# Side-chain choices for a minibinder against an Acidobacteriota hydrolase

The target was a putative metal-dependent hydrolase from Acidobacteriota, possibly one domain of the full protein. The binding site was a helical surface where alanine and glycine lay among larger, often charged residues.

Target sequence: MSADPRYPVGRFERPKTCTVAERADRIATLAALPGELRALIEPLDAAALERRYRPEGWTVRQLVHHLADSHLNAYIRTKFCLAEDTPTVKTYDEAVWAKMPDYNAPVDISLVLLDGLHQRWVALLRALPEASFQRAVRHPEWGLMPLDHLLAQYAWHSRHHTAHIRAALAS

Starting minibinder, 79 residues: GFEEKKAPLKKVAEEVAKELLSKGKISEKAKIEYEGEEINVLAYIFPFYLDGKNLVEVNFFELDSNGVTQIARIIVKED

Folding the sequences together gives this model.
Amino acid sequence: MSADPRYPVGRFERPKTCTVAERADRIATLAALPGELRALIEPLDAAALERRYRPEGWTVRQLVHHLADSHLNAYIRTKFCLAEDTPTVKTYDEAVWAKMPDYNAPVDISLVLLDGLHQRWVALLRALPEASFQRAVRHPEWGLMPLDHLLAQYAWHSRHHTAHIRAALAS
Amino acid sequence: GFEEKKAPLKKVAEEVAKELLSKGKISEKAKIEYEGEEINVLAYIFPFYLDGKNLVEVNFFELDSNGVTQIARIIVKED
């Protein structure tokens, strides 16, 4: 089987187990993402920001803005999961969002956004009692998703798109 | 550039956390000793509160011409 450049760390798979240690590691992945992203992005010139991770894939600039958009949604889904009884999450067309004019903005605004967003999101997750992680949302595609599975999804998503950025920069 | 940090890594993390918090910053570039070699890193701090303690998670990302690798995550107390 050859590597698929669309999925450099594999497709997301719902975890079979969600131990306390696994949860802590996934939260640590979220805590690390903004710093990792800054380390990758801050030294880049304009040409590097326009590199694509594959011929028809997003540019580095689009990947940074997408991480901000996606994780804004993830944070809000976390809040709804905690505040409501099994709420249905709103999905969105990420390709459409990636064509909006704010994806032409300087990447720093999304780096700054991610700093605050992840700090607040991780602080929330670390303060939750154990029972909170059994609360769920209903996802139109994935079905019933406990908070632990949302957390696993966005720890994967963080690695997924930083791998895209690394691939674009390695070409 | 890079701030030279010539102490064991836990001590470096404590110094970075104190310095960045006092300056109202969340990251800085540093040159540290790691596994017997001098390397360039981005140090990124993540303050948080847990069990009545103010803590700082300090992440070190090695910077080299071939990319970025997280090499350490160290939690220290905020005095």

The binder met this surface mainly through its second, third and fourth strands. Each design below made substitutions in the incumbent, meaning the best binder up to that point. All structures and binding outcomes came from computation rather than experiment.

## 1. Phenylalanine 61 to methionine

Once phenylalanine 61 was changed to methionine, the predicted interaction weakened sharply. On strand 3, the ring had rested against target Ala32, Gly35 and Glu36, whereas the variant could not be placed reliably. A flat ring probably covered this shallow patch better than a flexible chain. The starting binder remained the incumbent.

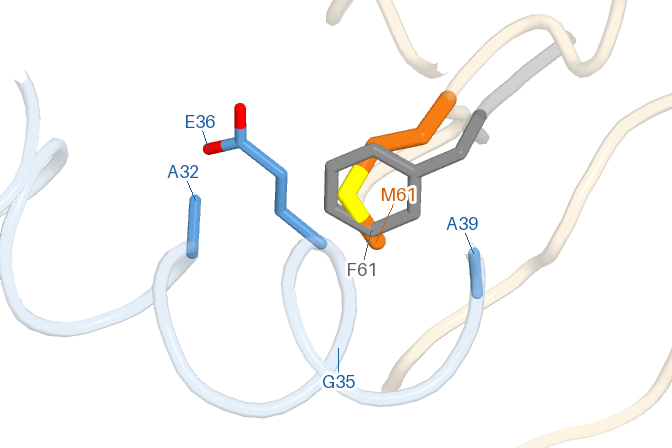
Phenylalanine 61 (gray) to methionine (orange), with target Ala32, Gly35, Glu36 and Ala39 in blue. In every panel, a dashed line is a polar contact in that particular model; some don't hold up in repeat predictions, and the text doesn't count them.

## 2. Tyrosine 44 to lysine, phenylalanine 61 to valine

Introducing lysine 44 and valine 61 lowered predicted binding greatly, and neither was kept. Binder Tyr44, on strand 2, had covered target Pro34, Gly35 and Asp115, hydrogen-bonding to the last. No convincing complex formed without the two rings, though either loss might have been responsible.

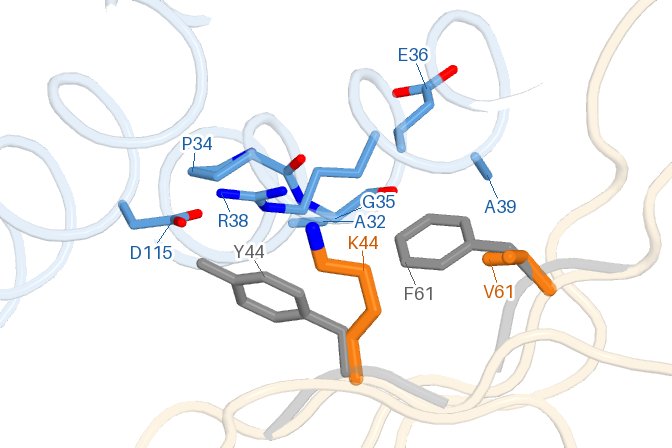
Tyrosine 44 to lysine and phenylalanine 61 to valine, overlaid on the earlier pose near target Ala32, Pro34, Gly35, Glu36 and Asp115.

## 3. Leucine 42 to tryptophan, leucine 50 to glutamine

Carrying tryptophan 42 and glutamine 50, the binder was predicted to bind far worse than the incumbent. On strand 2, Leu42 had met target Arg38 and Ala39, while Leu50 only grazed target Arg126. The variant had no dependable placement and was dropped. Crowding by tryptophan was plausible, but was not tested alone.

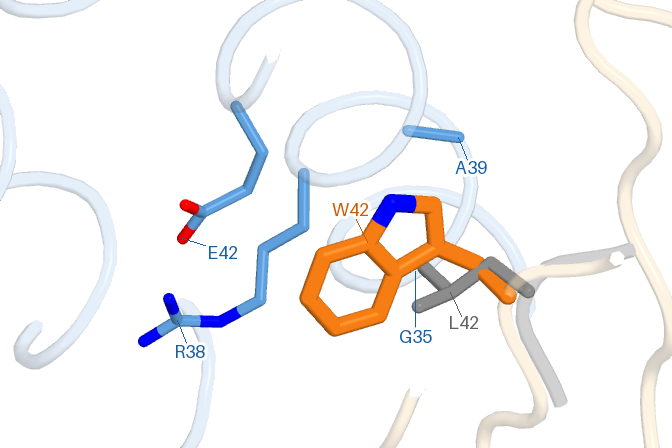
Leucine 42 to tryptophan, with target Gly35, Arg38, Ala39 and Glu42.

## 4. Tyrosine 44 to phenylalanine, phenylalanine 46 to glutamate

With phenylalanine 44 and glutamate 46 in place, the modelled interaction became much weaker, so the incumbent stood. Binder Phe46, on strand 2, had nestled against target Ala31, His118, Gln119 and Val122. Burying a charge there could be costly, as could losing the tyrosine's hydrogen bond to target Asp115. The variant's pose was too uncertain to distinguish these explanations.

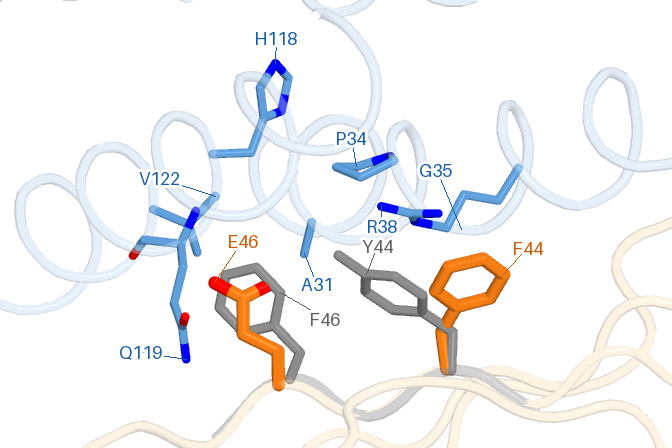
Tyrosine 44 to phenylalanine and phenylalanine 46 to glutamate, overlaid on the earlier pose near target Ala31, Pro34, Gly35, His118, Gln119 and Val122.

## 5. Phenylalanine 48 to leucine, leucine 63 to alanine

Introducing leucine 48 and alanine 63 reduced predicted binding, and both were discarded. Binder Phe48 on strand 2 had leaned on target Arg126, and binder Leu63 on strand 3 on target Ala39. Each smaller replacement scarcely reached its partner, suggesting that lost packing at one or both positions mattered.

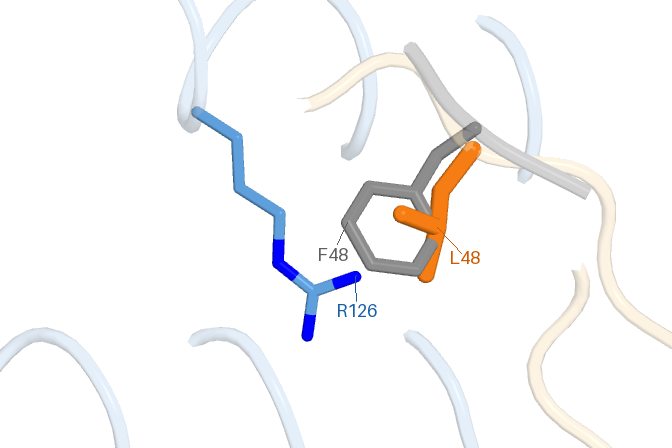
Phenylalanine 48 to leucine, with target Arg126.

## 6. Phenylalanine 48 to valine, valine 68 to leucine

Carrying valine 48 and leucine 68, the binder fell far below the incumbent in computed binding and was rejected. Val48 only brushed target Arg126. On binder strand 4, Leu68 still met target Ala39 and Leu40, but the backbone hydrogen bond to target Arg166 disappeared. A new contact between binder Phe61 and target Ala39 apparently could not compensate.

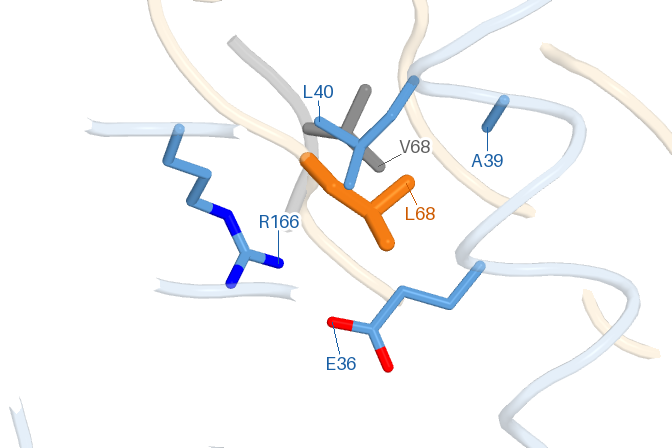
Valine 68 to leucine, with target Glu36, Ala39, Leu40 and Arg166.

## 7. Leucine 63 to tryptophan

Once leucine 63 became tryptophan, the predicted interaction persisted about unaltered. The indole kept the contact with target Ala39 and added a hydrogen bond to its backbone. Such a bond may gain little when it replaces one to water. The incumbent retained leucine.

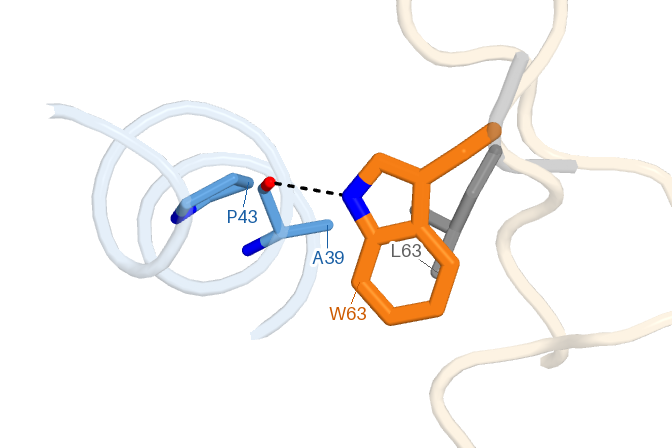
Leucine 63 to tryptophan, with target Ala39 and Pro43.

## 8. Lysine 29 to arginine, proline 47 to valine

Introducing arginine 29 and valine 47 raised predicted binding, making this the incumbent. On strand 1, Lys29 had lacked a lasting partner, whereas arginine formed a salt bridge with target Glu42. On binder strand 2, Pro47 had pressed against target Gln119, while valine only skimmed target Gln119 and Ala123.

Binder Phe46 also gained contact with target Pro34, and binder Phe48 with target Ala123. Valine restores a backbone NH and may have regularized the strand, but the two substitutions' contributions could not be separated.

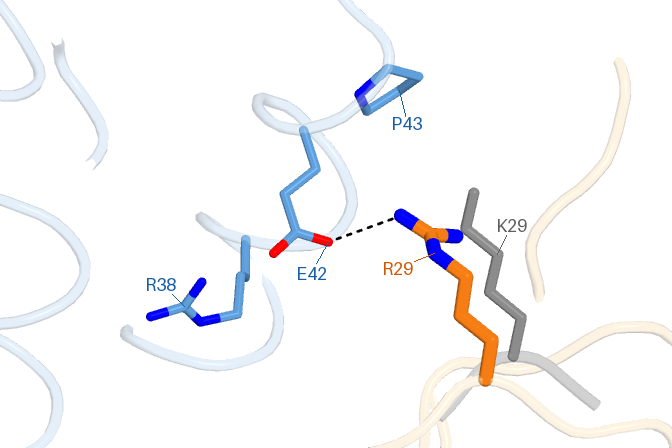
Lysine 29 to arginine, with target Arg38, Glu42 and Pro43.

## 9. Isoleucine 26 to leucine, aspartate 64 to serine

Carrying leucine 26 and serine 64, the binder improved on the incumbent in predicted binding, and both loop substitutions were kept. Ile26 had contacted target Asp115; leucine reached target Gln119 as well. Neither residue at binder position 64 engaged the target steadily. Leucine's different branching may have helped, although removing a negative charge could also have contributed.

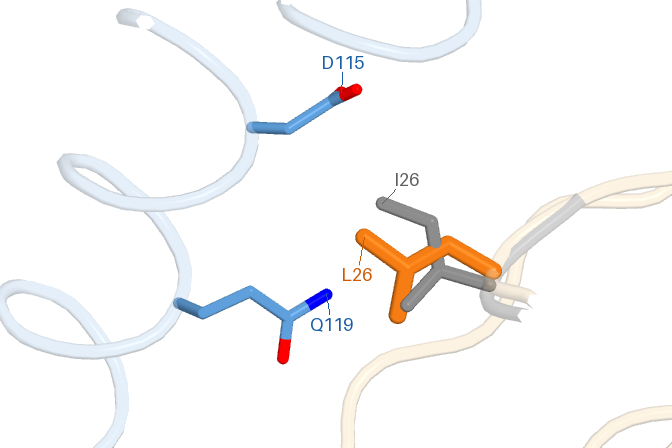
Isoleucine 26 to leucine, with target Asp115 and Gln119.

## 10. Leucine 42 to methionine, isoleucine 45 to tyrosine

Once methionine 42 and tyrosine 45 were introduced, the computed interaction weakened greatly, and the pair was dropped. Leu42 had by now settled against target Gly35 and Ala39; methionine met target Arg38 and Ala39 instead. Along the same binder strand, Ile45's backbone hydrogen bond to target Gln119 gave way to a faint contact. Either change might have unseated strand 2.

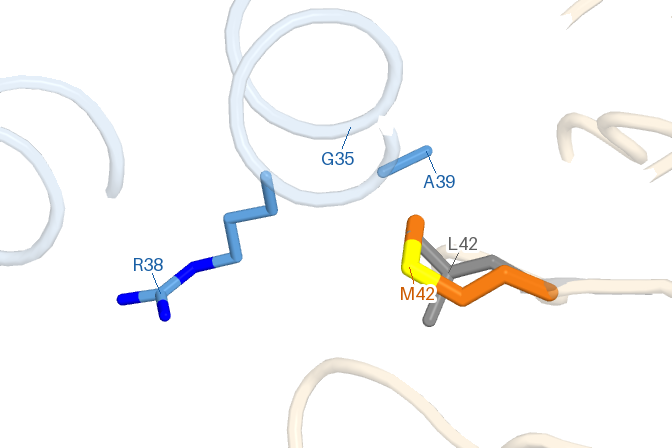
Leucine 42 to methionine, with target Gly35, Arg38 and Ala39.

## 11. Phenylalanine 46 to valine

Changing phenylalanine 46 to valine increased predicted binding and gave a new incumbent. Valine held on to target Ala31, Gln119 and Val122 but lost target Pro34 and His118, while binder Asn59 gained contact with target Ala32. A compact, strand-favoring hydrophobic residue perhaps let the sheet sit closer, without the charge that glutamate had brought here.

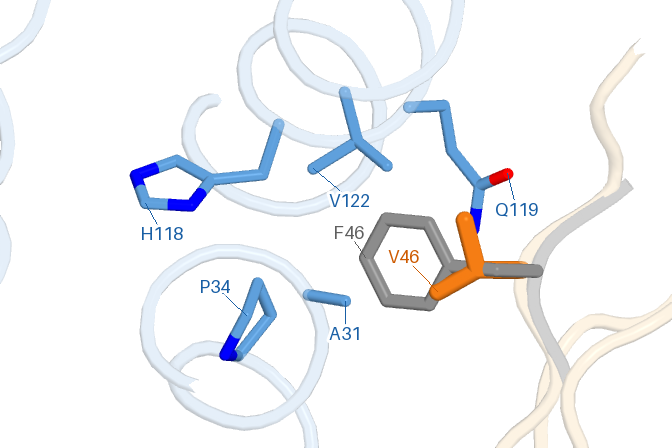
Phenylalanine 46 to valine, with target Ala31, Pro34, His118, Gln119 and Val122.

## 12. Tyrosine 34 to phenylalanine

Carrying phenylalanine 34, the binder roughly matched the incumbent in predicted binding. Neither ring at this strand 1 position made sustained contact with the target, so the hydroxyl presumably mattered little. Tyrosine stayed.

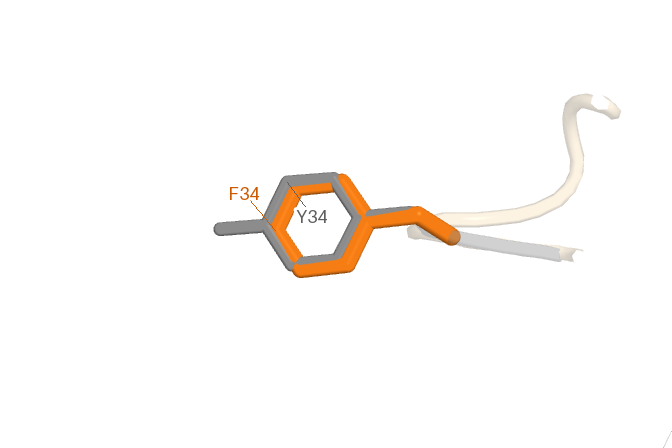
Tyrosine 34 to phenylalanine, with no target residue close enough to draw.

## 13. Serine 27 to asparagine, glutamate 57 to glutamine

With asparagine 27 and glutamine 57 introduced, the predicted interaction weakened severely, and neither was adopted. On strand 1, Ser27 had lightly touched target Arg38, while binder Glu57 on strand 3 had formed a salt bridge with target Arg126. No reliable pose emerged. Neutralizing the glutamate seemed the likelier cause, though it was not isolated.

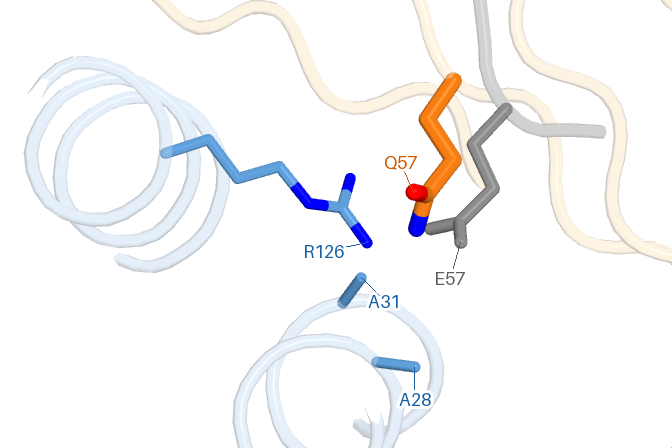
Glutamate 57 to glutamine, overlaid on the earlier pose near target Ala28, Ala31 and Arg126.

## 14. Glutamate 57 to tyrosine, asparagine 59 to tyrosine

Introducing tyrosines at 57 and 59 cut predicted binding steeply, leaving the incumbent in place. These strand 3 substitutions removed the charge facing target Arg126 and added bulk where asparagine had met target Ala32. Either could explain why the variant found no clear binding orientation.

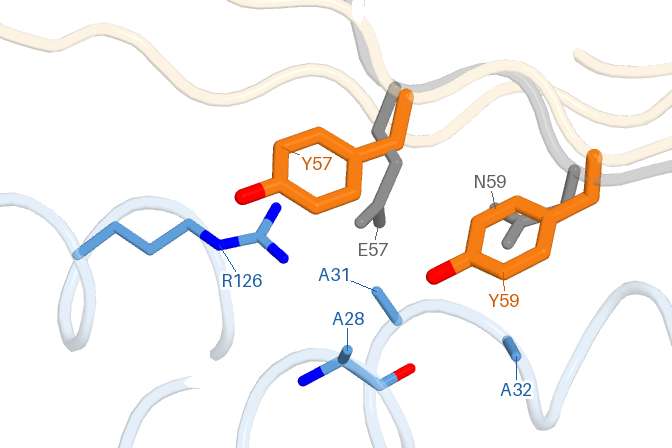
Glutamate 57 and asparagine 59 to tyrosine, overlaid on the earlier pose near target Ala28, Ala31, Ala32 and Arg126.

## 15. Tyrosine 49 to glutamate, asparagine 59 to lysine

Carrying glutamate 49 and lysine 59, the binder was heavily impaired in modelled binding and was set aside. On strand 2, Tyr49 had only glanced off target Ala127, whereas binder Asn59 had sat against target Ala32. A long, charged lysine might have fitted poorly there, but with two substitutions and no trustworthy pose, the cause stayed open.

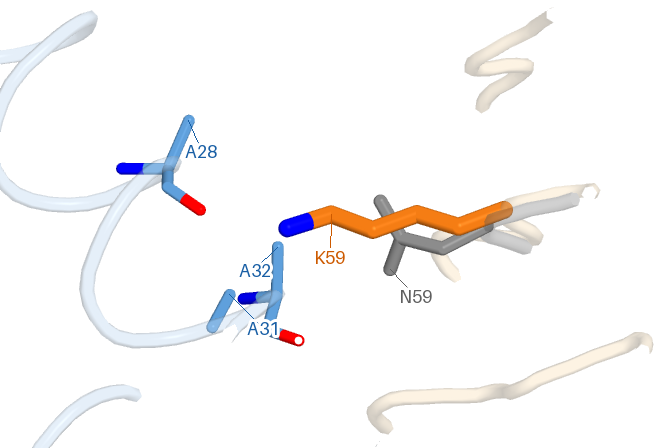
Asparagine 59 to lysine, overlaid on the earlier pose near target Ala28, Ala31 and Ala32.

## 16. Leucine 50 to alanine, aspartate 79 to asparagine

Once alanine 50 and asparagine 79 were introduced, the predicted interaction stayed about the same. Alanine gave up leucine's marginal contact with target Arg126, and the binder's terminal residue had no steady partner in either form. Both positions appeared peripheral, and neither substitution was retained.

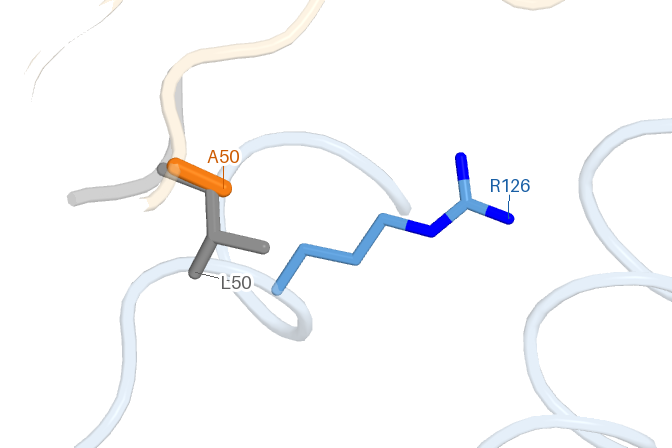
Leucine 50 to alanine, with target Arg126.

## 17. Glutamine 70 to histidine

Changing glutamine 70 to histidine left predicted binding essentially intact. Both side chains at this strand 4 position only brushed target Ala32, probably too lightly to matter. The incumbent kept glutamine.

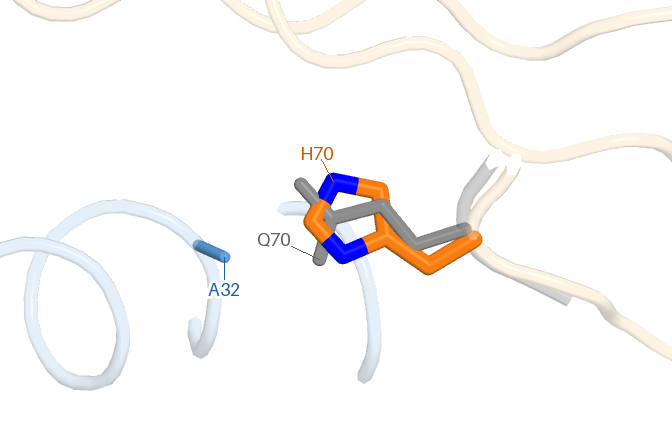
Glutamine 70 to histidine, with target Ala32.

## The best binder and what the predictions favored

Design 11 was best overall, with a confidently modelled interface and far better predicted binding than the start. It combined isoleucine 26 to leucine, lysine 29 to arginine, phenylalanine 46 to valine, proline 47 to valine and aspartate 64 to serine.

Final sequence: GFEEKKAPLKKVAEEVAKELLSKGKLSERAKIEYEGEEINVLAYIVVFYLDGKNLVEVNFFELSSNGVTQIARIIVKED

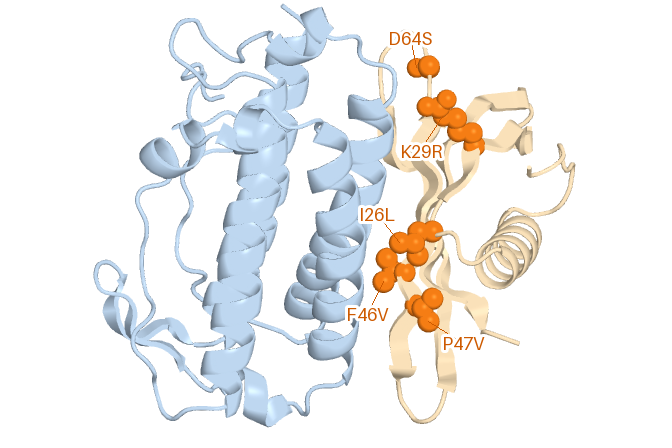
The final complex, with the target pale blue, the binder pale orange and side chains differing from the start as orange spheres.

The predictions favored a sheet laying hydrophobic side chains across the target's helices. Aromatic rings suited binder positions 44, 48 and 61, although only 61 was tested alone, while compact valine beat phenylalanine at 46. Binder Leu26, Leu42, Leu63 and Val68 supplied further packing, with tryptophan tolerated at 63.

The favored polar contacts were salt bridges from binder Arg29 to target Glu42 and from binder Glu57 to target Arg126. In the final model, backbone hydrogen bonds also joined binder Ile45 and Val47 to target Gln119, and binder Val68 to target Arg166.

The clearest change to avoid was trading the binder's ring at 61 for methionine. With less certainty, because the substitutions came in pairs, the predictions disfavored charge at 44, 46 or 59, extra bulk at 42 or 59, a smaller residue at 48, loss of the acid at 57, and disruption of the backbone hydrogen bonds.